The target, a GNAT family acetyltransferase from the Pseudomonadota prophage PSPPH06: MEIEQITHLPPQMAALEKEAVAEGFRFLTRLISDWNSGATRFDAPGECLMAAYLSQQLVGIGGMSVDPFTPIRTGRLRHMYVTPTSRGQQVGRRLINALLAHASMHFESVRLYTDTFGGTAFYLRCGFARTEDAQATHIVQLRKL

The starting binder, a 74-residue minibinder: MSDEERIRIFLEYYLDGAEGPRGELERAAFMLGRSSRLLEKALRTGKYSPEEVAWLRVLVRFFAREAERLEARR

Modelled complex:
Amino acid sequence: MEIEQITHLPPQMAALEKEAVAEGFRFLTRLISDWNSGATRFDAPGECLMAAYLSQQLVGIGGMSVDPFTPIRTGRLRHMYVTPTSRGQQVGRRLINALLAHASMHFESVRLYTDTFGGTAFYLRCGFARTEDAQATHIVQLRKL
Amino acid sequence: MSDEERIRIFLEYYLDGAEGPRGELERAAFMLGRSSRLLEKALRTGKYSPEEVAWLRVLVRFFAREAERLEARR
């Protein structure tokens, strides 16, 4: 399994987007649109977009951006998706580990929002904790000050 | 920028999981329930900033209206 930072959208991104739409997710469609227009390229300090490959097939994606709704030095986990056929193979965990490693150089914590049982269970297993915040459901601390 | 536009930007750009497999009405109801619970906690405990309380009130009002709008389409 290869985890790579994206500097331009991979050729297989359209296929991944279609799989996500079929499952009812629209955030990859928004990612592609914002990337192509130049509105969001995940290029501020601490930001990144990461792709996961199994045997040269794009099977997952995840992003890290600056969190605009909290004090400085906080990242927001975005656009986490793994194809259904690759679930249970540690793709999501490997993506999270790479994203948090990158984020730890610039952020003290990372927040996310999920409203699914499956998403909640996954992020708790990855070391996130629940939070009672208006803009996020889960948080992880990256280092002590 | 209006509170409604700020909410839509939040939902569209930063709350990626909220658009999951749930239907629109179910998502609005989830957000209404969560926002209401957090507002109740904020008012009861006094541990939230004035800005956080104001935002929670905006979210409660927005999702109550959204749920009503979506229910009327059924």
């Amino acid at each position: 399994m290869e985890i790579e930072q994206i500097t331009h959208l991979p050729p297989q991104m359209a296929a991944l987007e279609k799989e996500a739409v079929a499952e009812g997710f629209r955030f990859l469609t928004r990612l592609i649109s914002d990337w192509n227009s130049g509105a969001t390229r995940f290029d501020a300090p601490g930001e990144c977009l990461m792709a996961a490959y199994l045997s040269q097939q794009l099977v997952g994606i995840g992003g890290m951006s600056v969190d605009p709704f909290t004090p400085i030095r906080t990242g927001r986990l975005r656009h986490m998706y793994v194809t259904p056929t690759s679930r249970g193979q540690q793709v999501g965990r490997r993506l999270i580990n790479a994203l948090l490693a990158h984020a730890s150089m610039h952020f003290e914590s990372v927040r996310l929002y999920t409203d699914t049982f499956g998403g909640t269970a996954f992020y708790l297993r990855c070391g996130f904790a629940r939070t009672e915040d208006a803009q996020a459901t889960h948080i992880v601390q990256l280092r002590k000050l | 920028m209006s509170d409604e536009e700020r909410i839509r930007i939040f939902l569209e750009y930063y709350l990626d999981g909220a658009e999951g497999p749930r239907g629109e009405l179910e998502r609005a109801a989830f957000m209404l329930g969560r926002s209401s619970r957090l507002l109740e906690k904020a008012l009861r405990t006094g541990k939230y900033s004035p800005e956080e309380v104001a935002w929670l009130r905006v979210l409660v009002r927005f999702f109550a209206r959204e749920a009503e709008r979506l229910e009327a389409r059924r």

The binder's first helix lay against target Pro68, Phe69 and Arg78, and the following loop reached Phe25, Phe27 and Asp115. Its second and third helices met the target segment from Thr131 to Thr137, while Tyr113 of the target lay against both the first and second helices. All structures here were modeled, so every binding effect is a prediction rather than a measurement. Each candidate was built on, and compared with, the best design so far, called the reference.

## Candidate 1: L15G

Binder Leu15, in the first helix, packed on target Tyr113. The L15G variant was predicted to bind worse. It could not be placed confidently on the target; glycine probably cost both hydrophobic packing and helix stability.

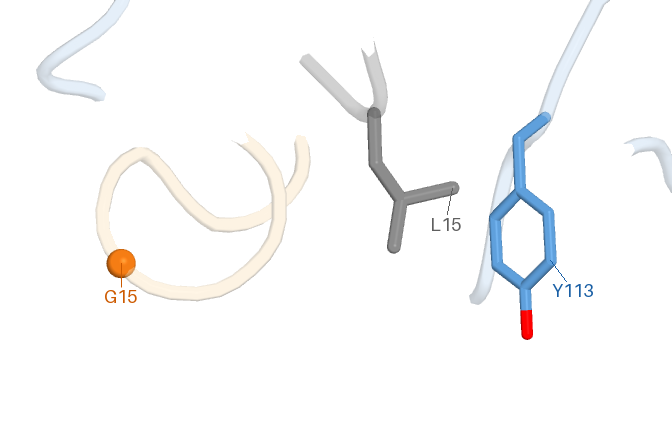
L15G overlaid on the reference pose near Tyr113, with the old side chain gray, the new one orange and target residues blue. In every panel, a dashed line is a polar contact in that particular model; a bond that most other predictions lack is treated as absent in the text.

## Candidate 2: Y14A and A18S

Binder Tyr14, in the first helix, rested on target Pro68, Phe69 and Arg76, while loop residue Ala18 had no steady partner. With Y14A and A18S, the binder was expected to bind better, and this became the reference. Ala14 packed on target Tyr113, and Ser18 hydrogen-bonded to Asp115. The smaller side chain may have let the helix reseat, though the new hydrogen bond could equally explain the gain.

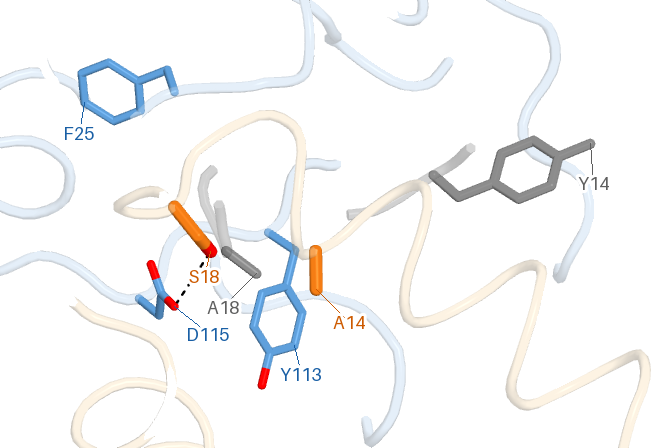
Y14A and A18S near target Phe25, Tyr113 and Asp115, with the old binder overlaid on the new pose.

## Candidate 3: G20E and L59I

Binder Gly20, in the loop, grazed target Phe25, and Leu59, in the third helix, grazed Ala134. For the binder carrying G20E and L59I, predicted association was strongly disfavored. No reliable pose emerged. The loop may have needed glycine's flexibility, or the helix may have resisted a β-branched residue.

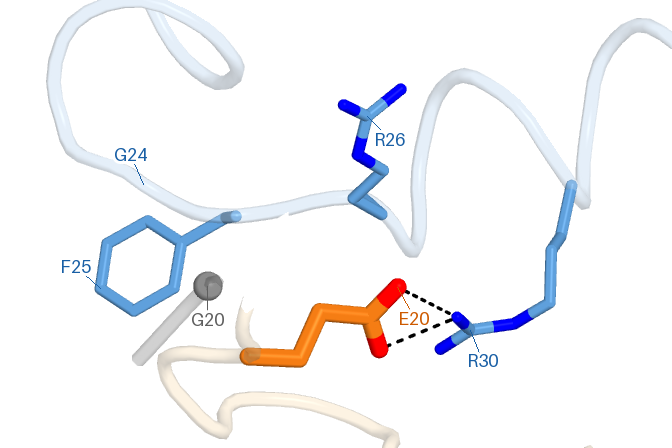
G20E near target Gly24, Phe25, Arg26 and Arg30.

## Candidate 4: E24W and L38E

In the binder's second helix, Glu24 had no consistent contact and Leu38 packed on target Glu132. Swapping in E24W and L38E left a much weaker predicted binder, whose placement was uncertain. A carboxylate beside target Glu132 and Asp133 would plausibly be repelled, although the tryptophan may have contributed.

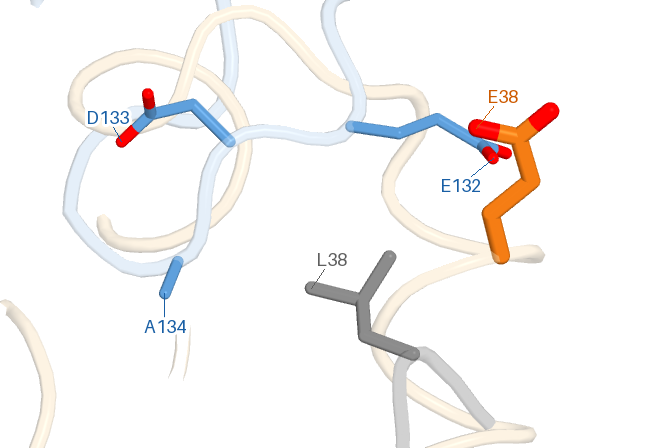
L38E overlaid on the reference pose near target Glu132, Asp133 and Ala134.

## Candidate 5: E19M and S35H

Binder loop residue Glu19 brushed target Phe25, Asp115 and Thr116, while Ser35, in the second helix, made no lasting contact. Once the binder acquired E19M and S35H, the complex was predicted to be more stable, and both were carried forward.

His35 packed on target Tyr113 and Ala134 and hydrogen-bonded to the Ala134 backbone, whereas Met19 only skimmed Phe25. Binder Asp16 also reached target His79, though Glu12 stopped packing on Arg30. The histidine offered the more visible explanation, but removing a negative charge near Asp115 could also have helped.

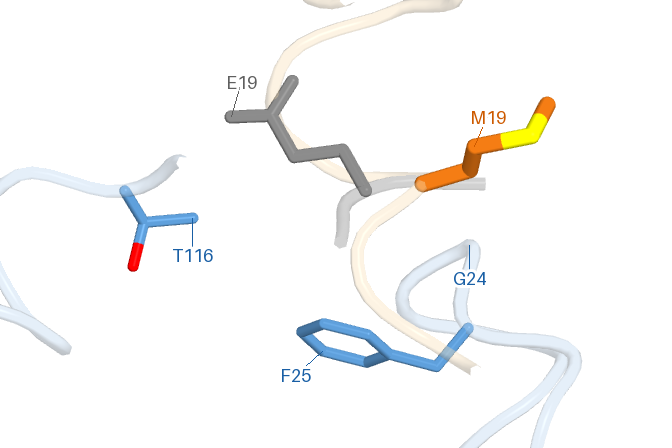
E19M near target Gly24, Phe25 and Thr116.

## Candidate 6: L38R

Binder Leu38 still lay against target Glu132. Carrying L38R, the modeled complex appeared far less stable than the reference and had no dependable pose. Arginine might have seemed a natural partner for this acidic loop, but with both charges faring badly, the position probably needed leucine's compact, nonpolar shape.

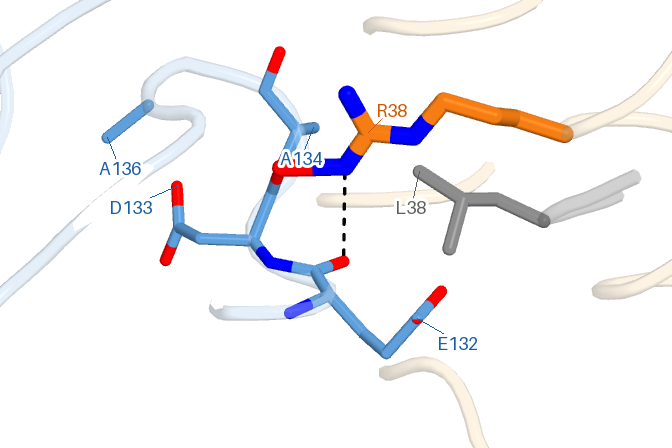
L38R near target Glu132, Asp133, Ala134 and Ala136.

## Candidate 7: R34V

Binder Arg34, in the second helix, hydrogen-bonded to the target backbone at Thr131, Asp133 and Ala136 and packed on Thr137. The R34V variant was predicted to bind much worse. Val34 made only glancing contact with target Tyr113, and binder His35 lost its hydrogen bond to Ala134. New packing of Met19 on target Met80, Phe122 and Tyr123 apparently could not replace the guanidinium's network.

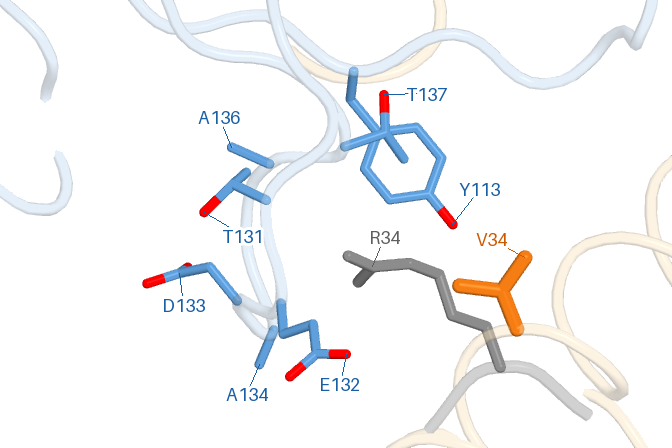
R34V near target Tyr113, Thr131 to Ala134, Ala136 and Thr137.

## Candidate 8: E12Q and R34K

Binder Glu12, in the first helix, sat near the like charge of target Asp34, while binder Arg34 held the Thr131 to Ala136 backbone. With E12Q and R34K, the binder was expected to bind worse. Gln12 removed the like-charge pairing but made only marginal contacts. Lys34 packed on target Tyr113 and Thr137 without the backbone hydrogen bonds, suggesting that positive charge alone was insufficient, although the glutamine's share was unresolved.

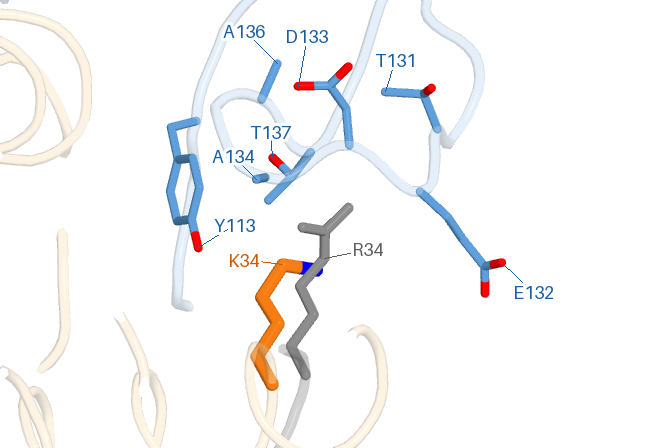
R34K near target Tyr113, Thr131 to Ala134, Ala136 and Thr137.

## Candidate 9: A14F and R22P

Binder Ala14 touched target Tyr113, and loop residue Arg22 packed on Asp115 and hydrogen-bonded to its backbone. With A14F and R22P, computed association was disfavored relative to the reference. The pose shifted: Phe14 took up the original tyrosine's contacts with target Pro68, Phe69 and Arg76, and binder Ile9 lost Pro68 and Phe69. Pro22 touched Thr116 but could not donate a hydrogen bond. Either change could have been responsible.

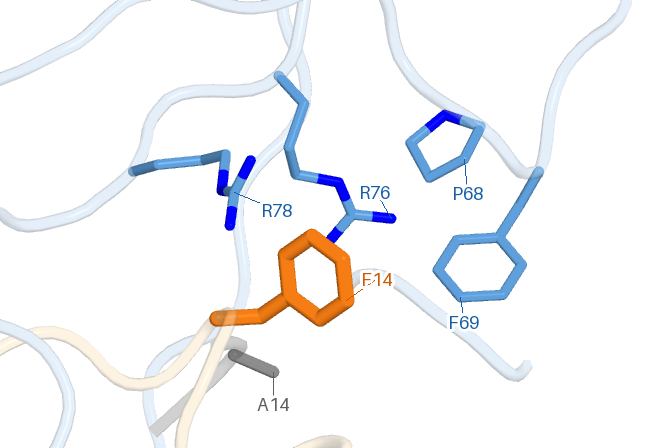
A14F near target Pro68, Phe69, Arg76 and Arg78, with the old binder overlaid on the new pose.

## Candidate 10: I9T and L38F

Binder Ile9, in the first helix, packed on target Pro68 and Phe69, and Leu38 on Glu132. Introducing I9T and L38F gave a far weaker predicted binder. Thr9 kept both partners and Phe38 added Asp133, but binder Lys41 no longer packed on Glu132. The ring may have crowded the acidic loop, or threonine may have been too polar for its hydrophobic neighbors.

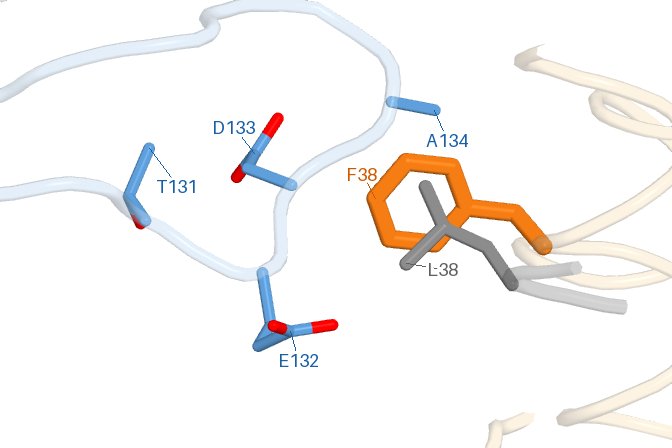
L38F near target Thr131, Glu132, Asp133 and Ala134.

## Candidate 11: Y13F and A14F

In the first helix, binder Tyr13 lay on target Pro68 and Arg78, and Ala14 on Tyr113. With Y13F and A14F, the complex was predicted to be much less stable. Both phenylalanines kept those partners, and Phe13 added Arg76, so the contacts explained little. Binder Glu52 did approach the like charge of target Asp133, perhaps because bulk at position 14 altered the seating.

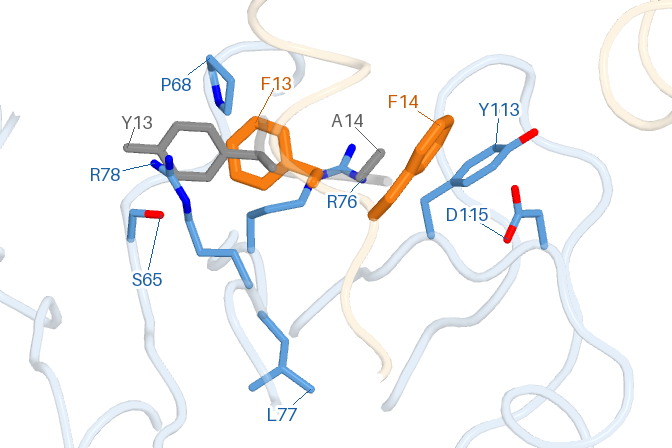
Y13F and A14F near target Pro68, Arg76, Arg78 and Tyr113, with the old binder overlaid on the new pose.

## Candidate 12: I9F

Binder Ile9 rested against target Pro68 and Phe69. Carrying I9F, the modeled complex appeared less stable than the reference. Phe9 touched the same pair, and binder Glu12 even moved away from target Asp34, leaving no obvious cause among the contacts.

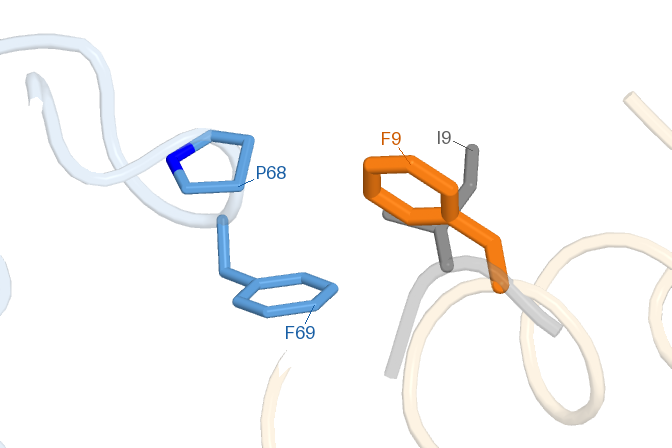
I9F beside target Pro68 and Phe69.

## Candidate 13: R34H

Binder Arg34 bridged the target backbone at Thr131, Asp133 and Ala136. The prediction for R34H was weaker binding. His34 packed on target Tyr113 and kept only the Asp133 hydrogen bond. Like valine and lysine, it seemingly lacked arginine's combination of reach and multiple donor directions.

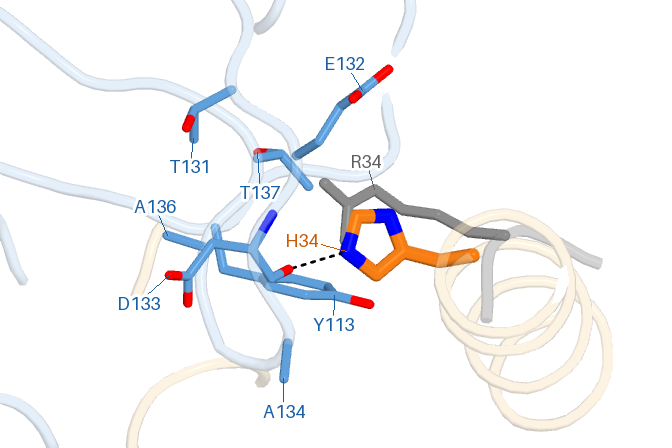
R34H near target Tyr113, Thr131 to Ala134, Ala136 and Thr137.

## Candidate 14: L15M and L56E

Binder Leu15 packed on target Tyr113, and Leu56, in the third helix, on Ala134. With L15M and L56E, the binder was expected to bind worse. Met15 found no steady partner, while Glu56 stayed on Ala134, bringing a charge to the acidic loop. Binder Asp16, Pro21 and His35 each lost an interaction, suggesting a general loosening that could not be assigned to either substitution.

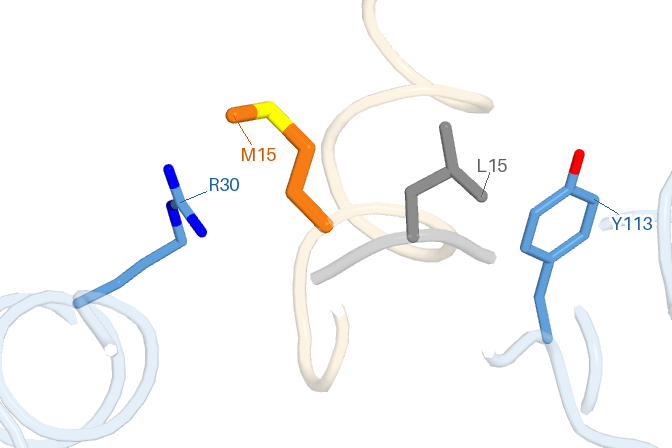
L15M near target Arg30 and Tyr113.

## Candidate 15: G17T

Binder Gly17, in the loop, only brushed target Phe27. For the binder carrying G17T, predicted association was strongly favored, and it became the reference.

Thr17 packed on target Leu77, Arg78 and Met80. It hydrogen-bonded to the Tyr113 backbone and, through its own backbone, to Tyr123. Neighboring binder Asp16 gained packing on Phe27 and a hydrogen bond to the His79 backbone, while Ile9 lost Pro68 and Phe10 lost Phe69. Threonine's methyl and hydroxyl probably suited a recess with greasy walls and exposed backbone, and its branching may have steadied the loop.

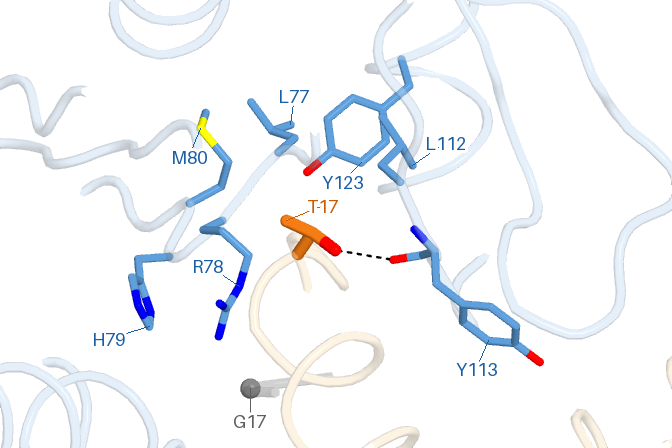
G17T near target Leu77 to Met80, Leu112, Tyr113 and Tyr123, with the old binder overlaid on the new pose.

## Candidate 16: Y13F and D16E

Binder Tyr13 covered target Pro68, Phe69, Arg76 and Arg78. Asp16 packed on Phe27, formed a salt bridge with Arg78 and hydrogen-bonded with His79 and Met80. Swapping in Y13F and D16E left a much weaker predicted binder. Most contacts survived, but Glu16 lost the backbone-to-backbone bond with His79, and binder Thr17 came off Arg78 and Met80. The extra methylene may have displaced the loop, though Y13F, present in another poor candidate, remained suspect.

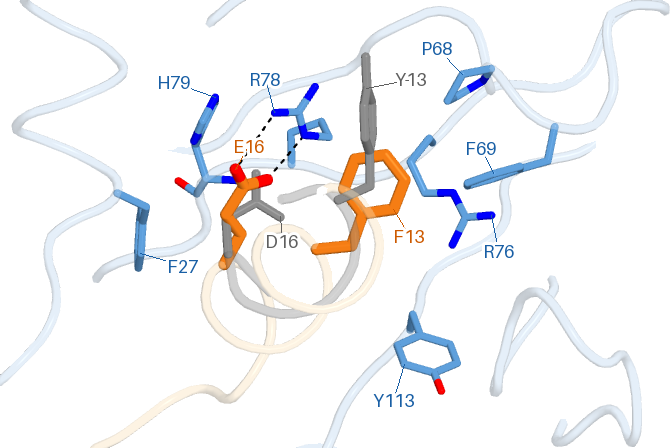
D16E and Y13F near target Phe27, Pro68, Phe69, Arg76, Arg78 and His79.

## Candidate 17: F10L and F30N

Binder Phe10, in the first helix, packed on target Tyr113 and Gln135, and Phe30, in the second, on Tyr113 and Asp115. With F10L and F30N, the complex was computed to be less stable. Leu10 retained both partners, but Asn30 left Tyr113 and scarcely reached Asp115. Reduced aromatic cover around Tyr113 was a likely cause, with either substitution potentially contributing.

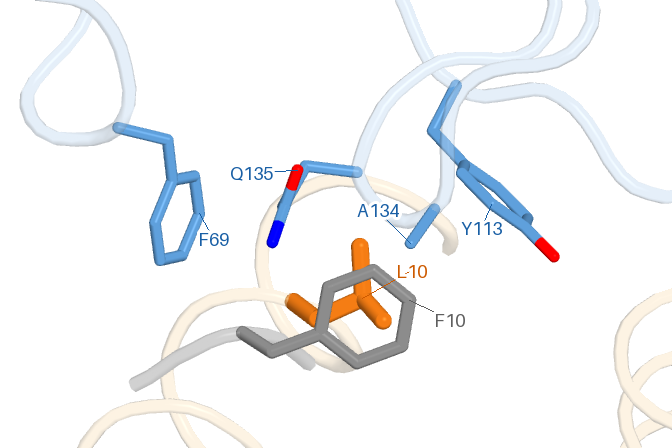
F10L near target Phe69, Tyr113, Ala134 and Gln135.

## Candidate 18: E12V and L56M

Binder Glu12 now formed a salt bridge with target Arg30, despite nearby Asp34, and Leu56 packed on Ala134. Carrying E12V and L56M, the modeled complex appeared far less stable. Val12 still touched Arg30 but could not pair with its charge, Met56 hardly reached Ala134, and binder Asp16 lost a hydrogen bond to the His79 backbone. These losses probably added up.

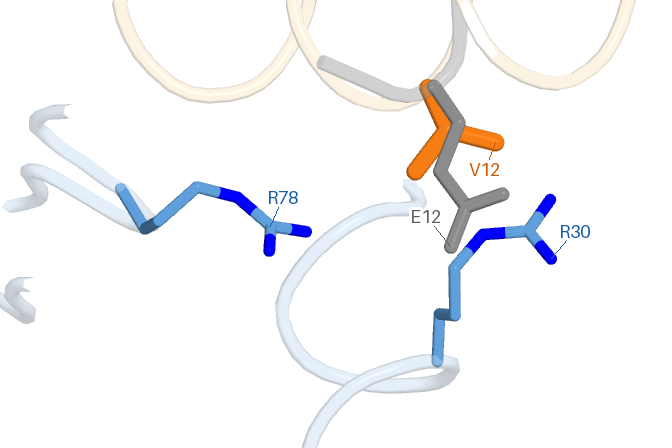
E12V near target Arg30 and Arg78.

## Candidate 19: L15N

In this reference, binder Leu15 only grazed target Phe27. The L15N variant was predicted to bind much worse. Asn15 made faint contacts with target Phe25, Phe27 and Asp115, while binder Glu12 stopped packing on Arg30 and Phe30 left Tyr113. Together with the glycine and methionine variants, this suggested that leucine's shape supported the helix and adjoining loop, even with little direct contact.

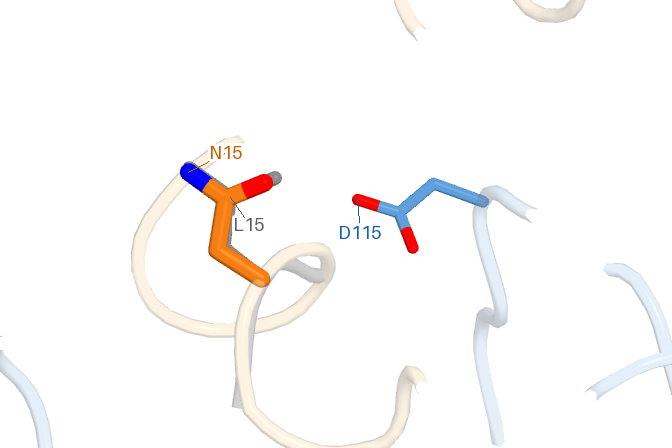
L15N near target Asp115.

## What the target wants

The best design was candidate 15, which carried Y14A, G17T, A18S, E19M and S35H and was predicted, with a confidently modeled interface, to bind far better than the start: MSDEERIRIFLEYALDTSMGPRGELERAAFMLGRHSRLLEKALRTGKYSPEEVAWLRVLVRFFAREAERLEARR

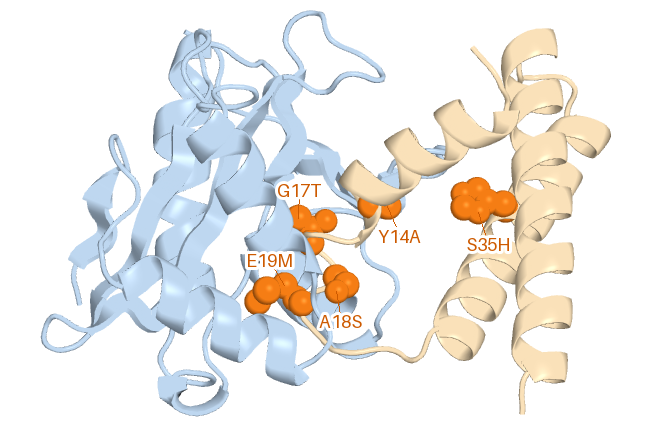
The final complex, with the target pale blue, the binder pale orange and side chains differing from the start as orange spheres.

The predictions favored a binder loop fitted closely to the target backbone. Thr17 was the clearest gain, supplying a small branched side chain with a hydroxyl. Beside it, the short acid Asp16 engaged target Arg78, His79 and Met80, Ser18 made backbone bonds to Thr114 and Thr116, hydrophobic Met19 lay on Met80, Phe122 and Tyr123, and Arg22 paired with Asp115.

The other favored anchor was binder Arg34, donating hydrogen bonds to the target backbone from Thr131 to Ala136, supported by His35 and compact leucines at 38 and 56. Binder Phe10, Ala14, Phe30 and Met31 gave target Tyr113 a nonpolar surround, Ile9 and Tyr13 covered Phe69, and Glu12 paired with Arg30.

The models argued most directly against replacing binder Arg34 or Leu15, putting arginine at 38, or putting phenylalanine at 9. Bulk at 14, a longer acid at 16, acids facing target Glu132 and Asp133, and removal of Gly20, the Tyr13 hydroxyl or the Glu12 charge also looked unfavorable, though that evidence came only from paired substitutions.